Mutating a nanobody against an HTH merR-type domain-containing protein

Target, an HTH merR-type domain-containing protein from Cyanophyceae: MAPQVIQANGHTLQELAWRLSTVRRKRVPIRTLRWWIEQLHMEPNEYGLYDDSDLALLISLVLFLKRCRSVAKFKTLLLQELETHAP

Starting nanobody, numbered sequentially along the chain: EVQLAESGGGLVEPGGSLRLSCAASGRKGIIILEGWGRQAPGKQRELVATINFNDDTYYVDSVKGRFTISRDNAKNTVYLQMNSLKPEDTAVYYCNAFQLYRDFSYKFSWGQGTQVTVSS

This is the structural model for those sequences.
């Protein structure tokens, strides 16, 4: 219902990489970003764009990877957090 | 839906300190990333500080060493301790949270904002 211009405000892969590079303080190659997206089962909208929630999940991953370079472990800890603290 | 309530803003002189709080209620998932953004008059909103579920943090360069983000999970509250305040820190500060649900869907939420004014 809400006629929010929902998909017009998404991010391209290049925009994601640029924003994530800023948070990472190191370049995020497009190849790496695509692999992260695949591992997190993220899908773009019909215009090929990712929304702010997708960006937030990637930021959480990037911060985690600074201390532990394992996407698999990130996913494991995320699932444990859901099990333990989600209602 | 989660409701985010900011508090702790106000008027302070340069060099002063403020502590912002953001209390979350009505949470139905886990918060995987939360933090603070700010928007000064006539400027775009910028990220200030963020913390993920694993306590990994990020600060924009202009506040590094002066601001500290922290979280009290027992109170469902995130804090921004703001020291050595400068007039350029004047802005409306918004807290935010990204929730993940058991079905792996996500929800982004903003608070209403709290005004911080740094002026002699």
């Amino acid at each position: 219902m809400a006629p929010q211009v929902i998909q017009a405000n998404g991010h391209t892969l290049q925009e994601l990489a640029w924003r994530l590079s800023t948070v990472r303080r190191k370049r995020v190659p497009i190849r790496t970003l695509r692999w992260w997206i695949e591992q997190l089962h993220m899908e773009p909208n019909e215009y090929g764009l990712y929304d702010d929630s997708d960006l937030a999940l990637l930021i959480s991953l990037v911060l985690f990877l600074k201390r532990c370079r394992s996407v698999a472990k990130f996913k494991t800890l995320l699932l444990q957090e859901l099990e333990t603290h989600a209602p | 839906e989660v409701q985010l309530a900011e508090s702790g803003g106000g008027l302070v002189e340069p060099g002063g300190s403020l502590r912002l709080s953001c209390a979350a209620s009505g949470r139905k998932g886990i918060i995987i990333l939360e933090g603070w953004g700010r928007q000064a008059p006539g400027k775009q909103r910028e990220l200030v500080a963020t913390i993920n579920f694993n306590d990994d943090t990020y600060y924009v360069d202009s506040v590094k060493g002066r601001f500290t983000i922290s979280r009290d999970n027992a109170k469902n509250t995130v804090y921004l301790q703001m020291n050595s305040l400068k007039p350029e820190d004047t802005a409306v500060y918004y807290c935010n949270a990204f929730q993940l649900y058991r079905d792996f869907s996500y929800k982004f939420s903003w608070g209403q904002g709290t005004q911080v004014t740094v002026s002699s």

Nothing here is measured in a lab: the structures and each mutation's effect are computed predictions.

1. Problem: What does G29D+Y59W do to the starting nanobody, the first parent sequence? Solution: It is predicted to destabilize the complex greatly. Trp59 in CDR2 keeps Tyr59's backbone hydrogen bond to target Arg25. In CDR1, Asp29 loses Gly29's faint contact with target Pro87, and neighboring Ile30 leaves target His85 and Ala86. A disturbed CDR1 may be responsible, though neither mutation is tested alone.

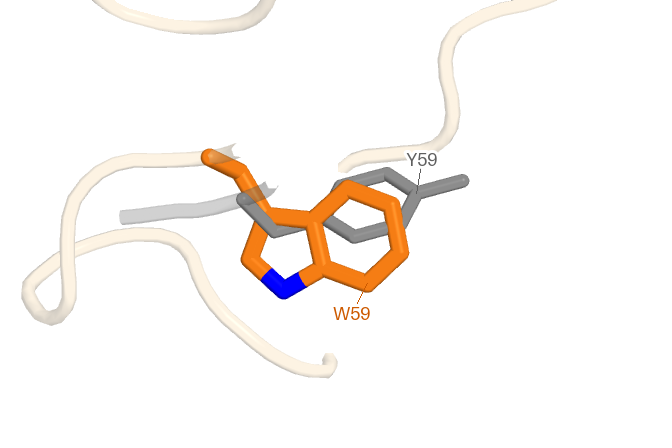
Y59W, with the old side chain gray and the new orange; target residues, blue in other close-ups, are too distant to appear. Each close-up shows one of several predicted models, with close polar atoms joined by dashes; the text follows the consensus of the predictions, so the two can differ.

2. Problem: How does G29Y+N52D+Y58S fare? Solution: This mutant is predicted to bind far worse. In the parent sequence, Asn52 hydrogen-bonds to target Ser60's backbone, Tyr58 rests against target Val23 and Leu63, and Gly29 grazes target Pro87. The mutant cannot be placed reliably, so the cause stays unclear.

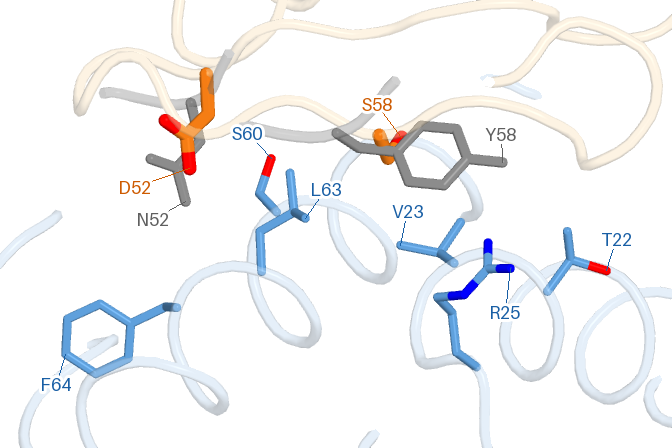
Y58S and N52D beside target Val23, Arg25, Ser60 and Leu63.

3. Problem: What follows from N52T alone? Solution: Predicted binding is worse. Thr52 in CDR2 still touches target Ser60 but loses the hydrogen bond to its backbone, perhaps because threonine lacks asparagine's reach.

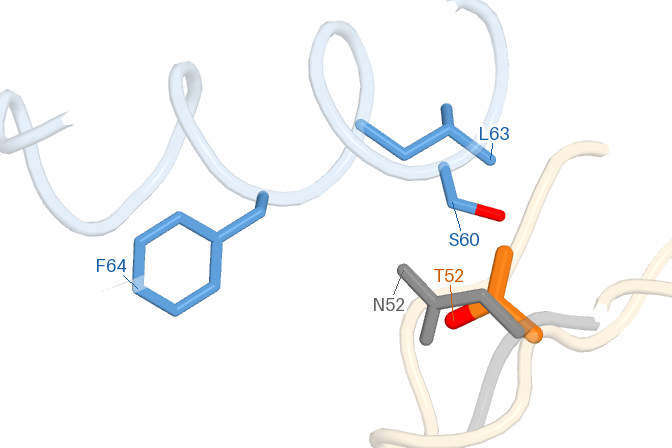
N52T beside target Ser60, Leu63 and Phe64.

4. Problem: How does Q99E in CDR3 affect the complex? Solution: Predicted stability is essentially unchanged. Neither side chain steadily contacts the target, which probably explains why the charge is tolerated. The parent sequence stays.

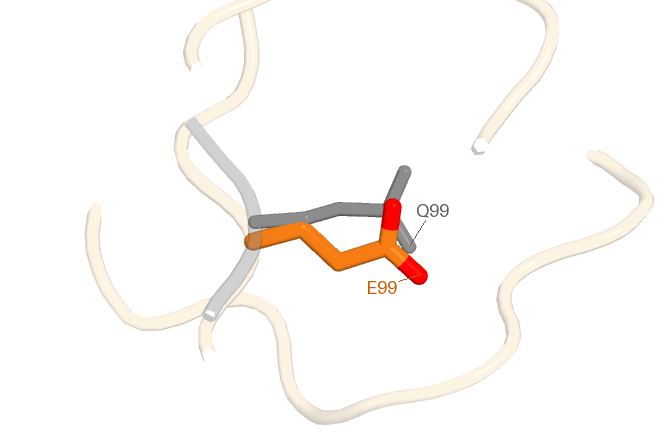
Q99E, with no target residue near enough to show.

5. Problem: What comes of I30V+Y58D+Y101F? Solution: The mutant is predicted to bind far better and becomes the parent sequence. Asp58 trades tyrosine's packing against target Val23 and Leu63 for a salt bridge with target Arg25. Val30 keeps isoleucine's contacts with target Glu81, Leu82, His85 and Ala86, while binder residue 101 still only brushes target Leu82. The charge pairing plausibly outweighs the hydrogen bonds lost at target Ser60, but its contribution is not isolated.

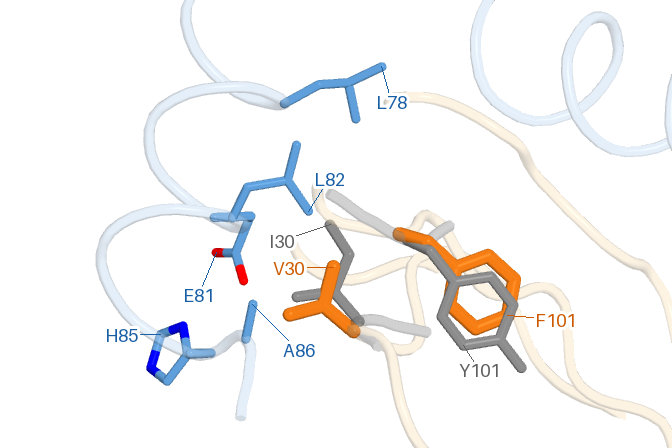
I30V and Y101F beside target Glu81, Leu82, His85 and Ala86.

6. Problem: What does Y106H do in CDR3? Solution: It is predicted to destabilize the complex sharply. Tyr106 lies against target Ser53, Asp54 and Leu57 and hydrogen-bonds to Asp54. His106 packs and hydrogen-bonds only with Ser53, suggesting that the smaller ring cannot span this patch. Restored hydrogen bonds to target Ser60 do not compensate.

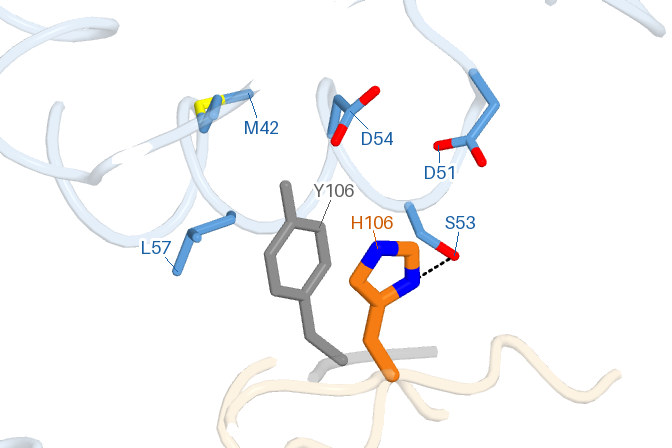
Y106H beside target Ser53, Asp54 and Leu57.

7. Problem: How does Y106N compare with the parent sequence? Solution: It is predicted to bind worse. Like histidine, Asn106 hydrogen-bonds to target Ser53 but gives up Asp54 and Leu57, again suggesting insufficient reach. Binder Phe108 also loses its backbone hydrogen bond to target Ser53.

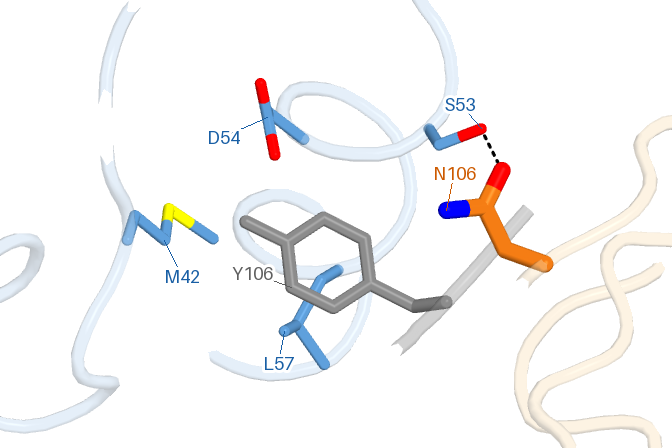
Y106N beside target Met42, Ser53, Asp54 and Leu57.

8. Problem: What happens with L33Y+Y106H? Solution: Much worse binding is predicted. Leu33 in CDR1 originally touches target Ile59, but the mutant's placement is too uncertain to interpret. Y106H is already costly alone, leaving the effect of L33Y unknown.

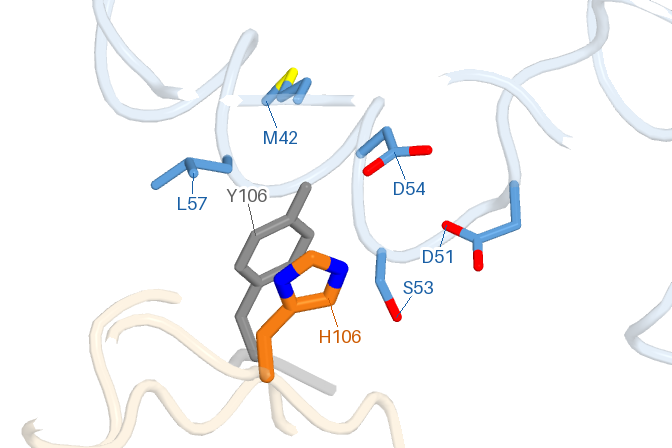
Y106H near target Met42, Ser53, Asp54 and Leu57.

9. Problem: What is the effect of L33A+R102P+K107R? Solution: Together they are predicted to destabilize the complex greatly. Ala33 loses leucine's contact with target Ile59, and Pro102 in CDR3 cannot donate arginine's hydrogen bonds to the backbone of target Ala86 and Pro87. Either loss could matter, whereas binder residue 107 merely grazes target Ser53 before and after.

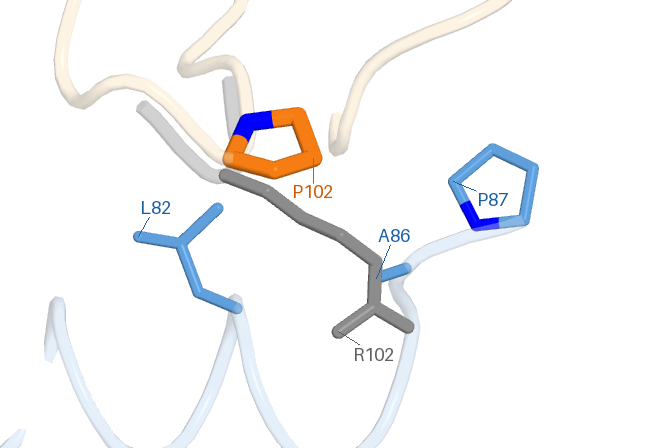
R102P beside target Leu82, Ala86 and Pro87.

10. Problem: How does V30H+Y106H+F108S fare? Solution: This mutant is predicted to bind far worse. His30 gains a hydrogen bond to target His85's backbone but leaves Glu81 and Ala86. His106 retains only target Ser53, and Ser108 loses phenylalanine's hold on target Asp52, Ser53 and Ala56. Thinner packing in both CDR1 and CDR3 is a likely cause, although Y106H could suffice.

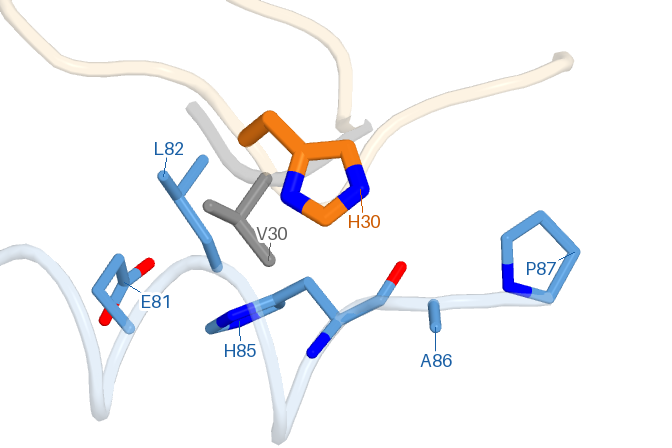
V30H beside target Glu81, Leu82, His85 and Ala86.

11. Problem: What does F108L do alone? Solution: It is predicted to stabilize the complex and joins the parent sequence. Leu108 preserves the packing against target Asp52, Ser53 and Ala56 and the backbone hydrogen bond to Ser53. Leucine may fit this helical surface more comfortably, but the unchanged contacts do not explain the gain.

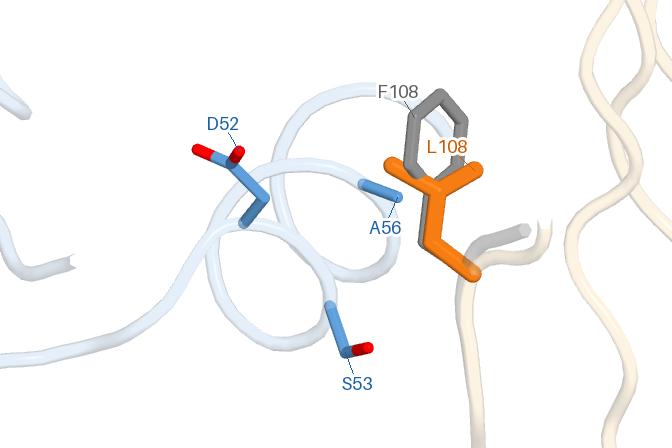
F108L beside target Asp52, Ser53 and Ala56.

12. Problem: What results from N54L+D103G+Y106H? Solution: Predicted binding is much worse. Binder residue 54 moves from target Arg67 to hydrophobic Phe64, Phe74 and Leu77, while binder residue 103 has no steady contact either way. His106 again abandons target Asp54 and Leu57, and its effect alone makes it the likeliest cause.

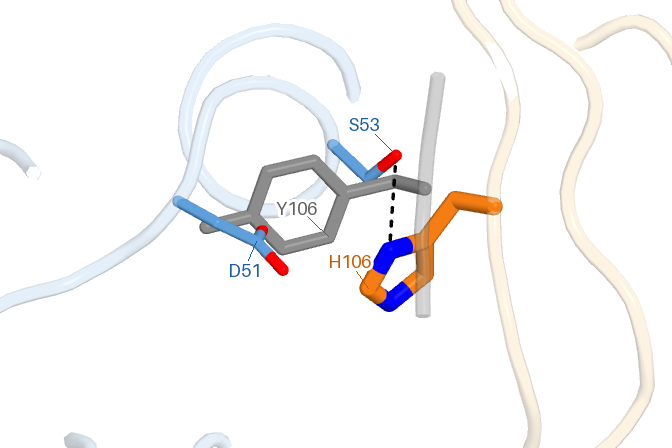
Y106H near target Asp51 and Ser53, with the old binder overlaid on the new pose.

13. Problem: How does Y106R+L108F affect the complex? Solution: The pair is predicted to destabilize it severely. Arg106 forms a salt bridge with target Asp54 and keeps Leu57 but leaves Ser53. Phe108, reversing a favorable mutation, now touches only target Asp52. The salt bridge apparently cannot offset the losses around target Ser53 and Ala56.

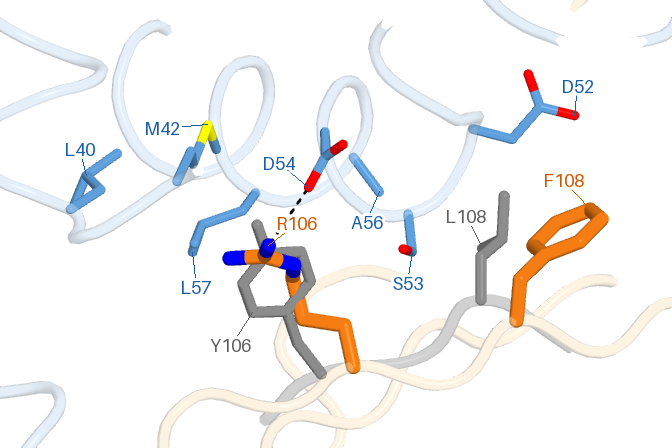
Y106R and L108F beside target Asp52, Ser53, Asp54, Ala56 and Leu57.

14. Problem: What comes of G29D+Y59L+R102E? Solution: The mutant is predicted to bind far worse. Asp29 makes no lasting contact, Leu59 loses the backbone hydrogen bond to target Arg25, and Glu102 loses those to target Ala86 and Pro87. Added negative charge probably suits the target's terminal carbonyl oxygens poorly, though the mutations' effects cannot be separated.

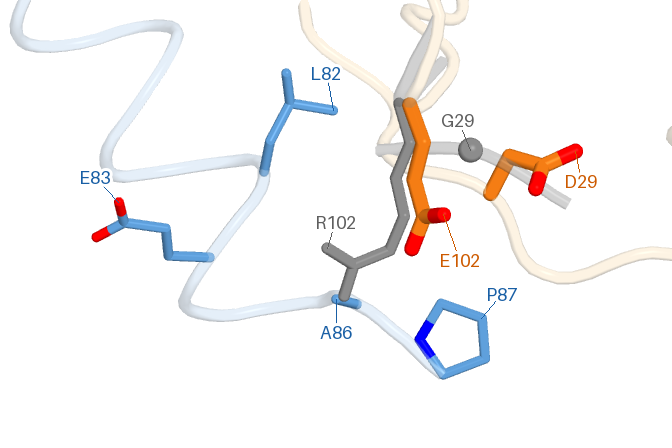
R102E and G29D near target Leu82, Glu83, Ala86 and Pro87.

15. Problem: What happens with N54L+F98L? Solution: Better binding is predicted, and this mutant becomes the parent sequence. Leu54 in CDR2 exchanges asparagine's contact with target Arg67 for Phe64 and Leu77, while Leu98 in CDR3 keeps phenylalanine's contacts with target Ser53, Ala56 and Leu57. Binder Ile32 and Asn52 regain hydrogen bonds to target Ser60. Hydrophobic matching at Leu54 may help, but neither mutation can be credited alone.

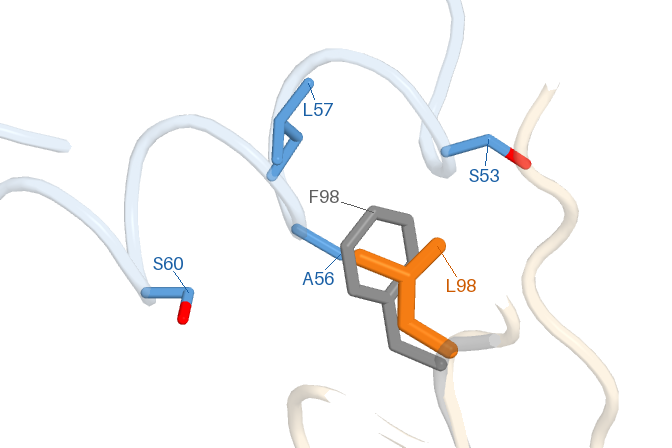
F98L beside target Ser53, Ala56, Leu57 and Ser60.

16. Problem: What does L108V change? Solution: Predicted binding stays about level, and the parent sequence is retained. The shorter Val108 loses target Ala56 but keeps Asp52, Ser53 and the backbone hydrogen bond, suggesting that this Ala56 contact is dispensable.

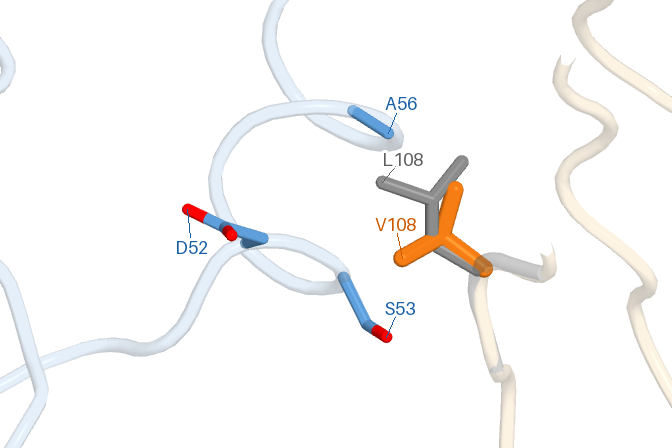
L108V beside target Asp52, Ser53 and Ala56.

The best design overall carries I30V+N54L+Y58D+F98L+Y101F+F108L and is predicted to bind far better than the start, with a confidently modelled interface.

Final sequence: EVQLAESGGGLVEPGGSLRLSCAASGRKGVIILEGWGRQAPGKQRELVATINFLDDTDYVDSVKGRFTISRDNAKNTVYLQMNSLKPEDTAVYYCNALQLFRDFSYKLSWGQGTQVTVSS

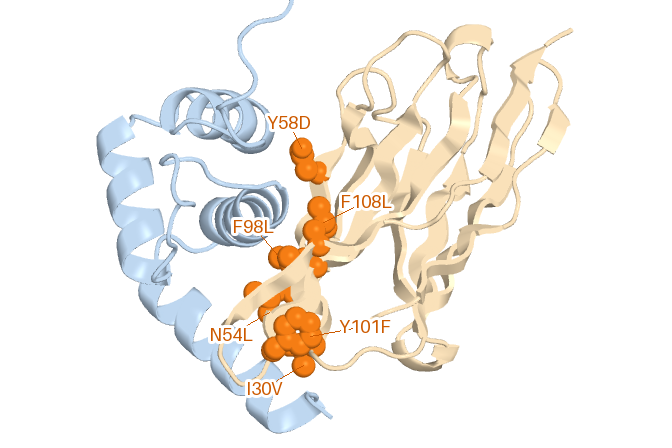
The final complex, with the target pale blue, the binder pale orange and side chains that differ from the start as orange spheres.

The predictions favor a binder that covers the target's helices with hydrophobic side chains. Binder Val30, Ile32, Phe53, Leu54, Leu100 and Phe104 cover the surface around target Leu77, Leu78 and Leu82, while binder Leu33, Leu98 and Leu108 surround target Ala56. Binder position 108 favors leucine or valine over phenylalanine. Position 106 favors tyrosine, which spans target Ser53, Asp54 and Leu57.

The favored polar contacts pair binder Asp56, Asp58 and Asp61 with the target's basic Arg25, Lys66 and Arg67, and direct hydrogen-bond donors at the target's backbone: Asn52 to Ser60, and Arg102 to Ala86 and Pro87. In the binder, the predictions argue against histidine or asparagine at 106 and threonine at 52. Less certainly, since the evidence comes from combined mutations, they also discourage replacing Gly29, Leu33, Tyr59 or Arg102.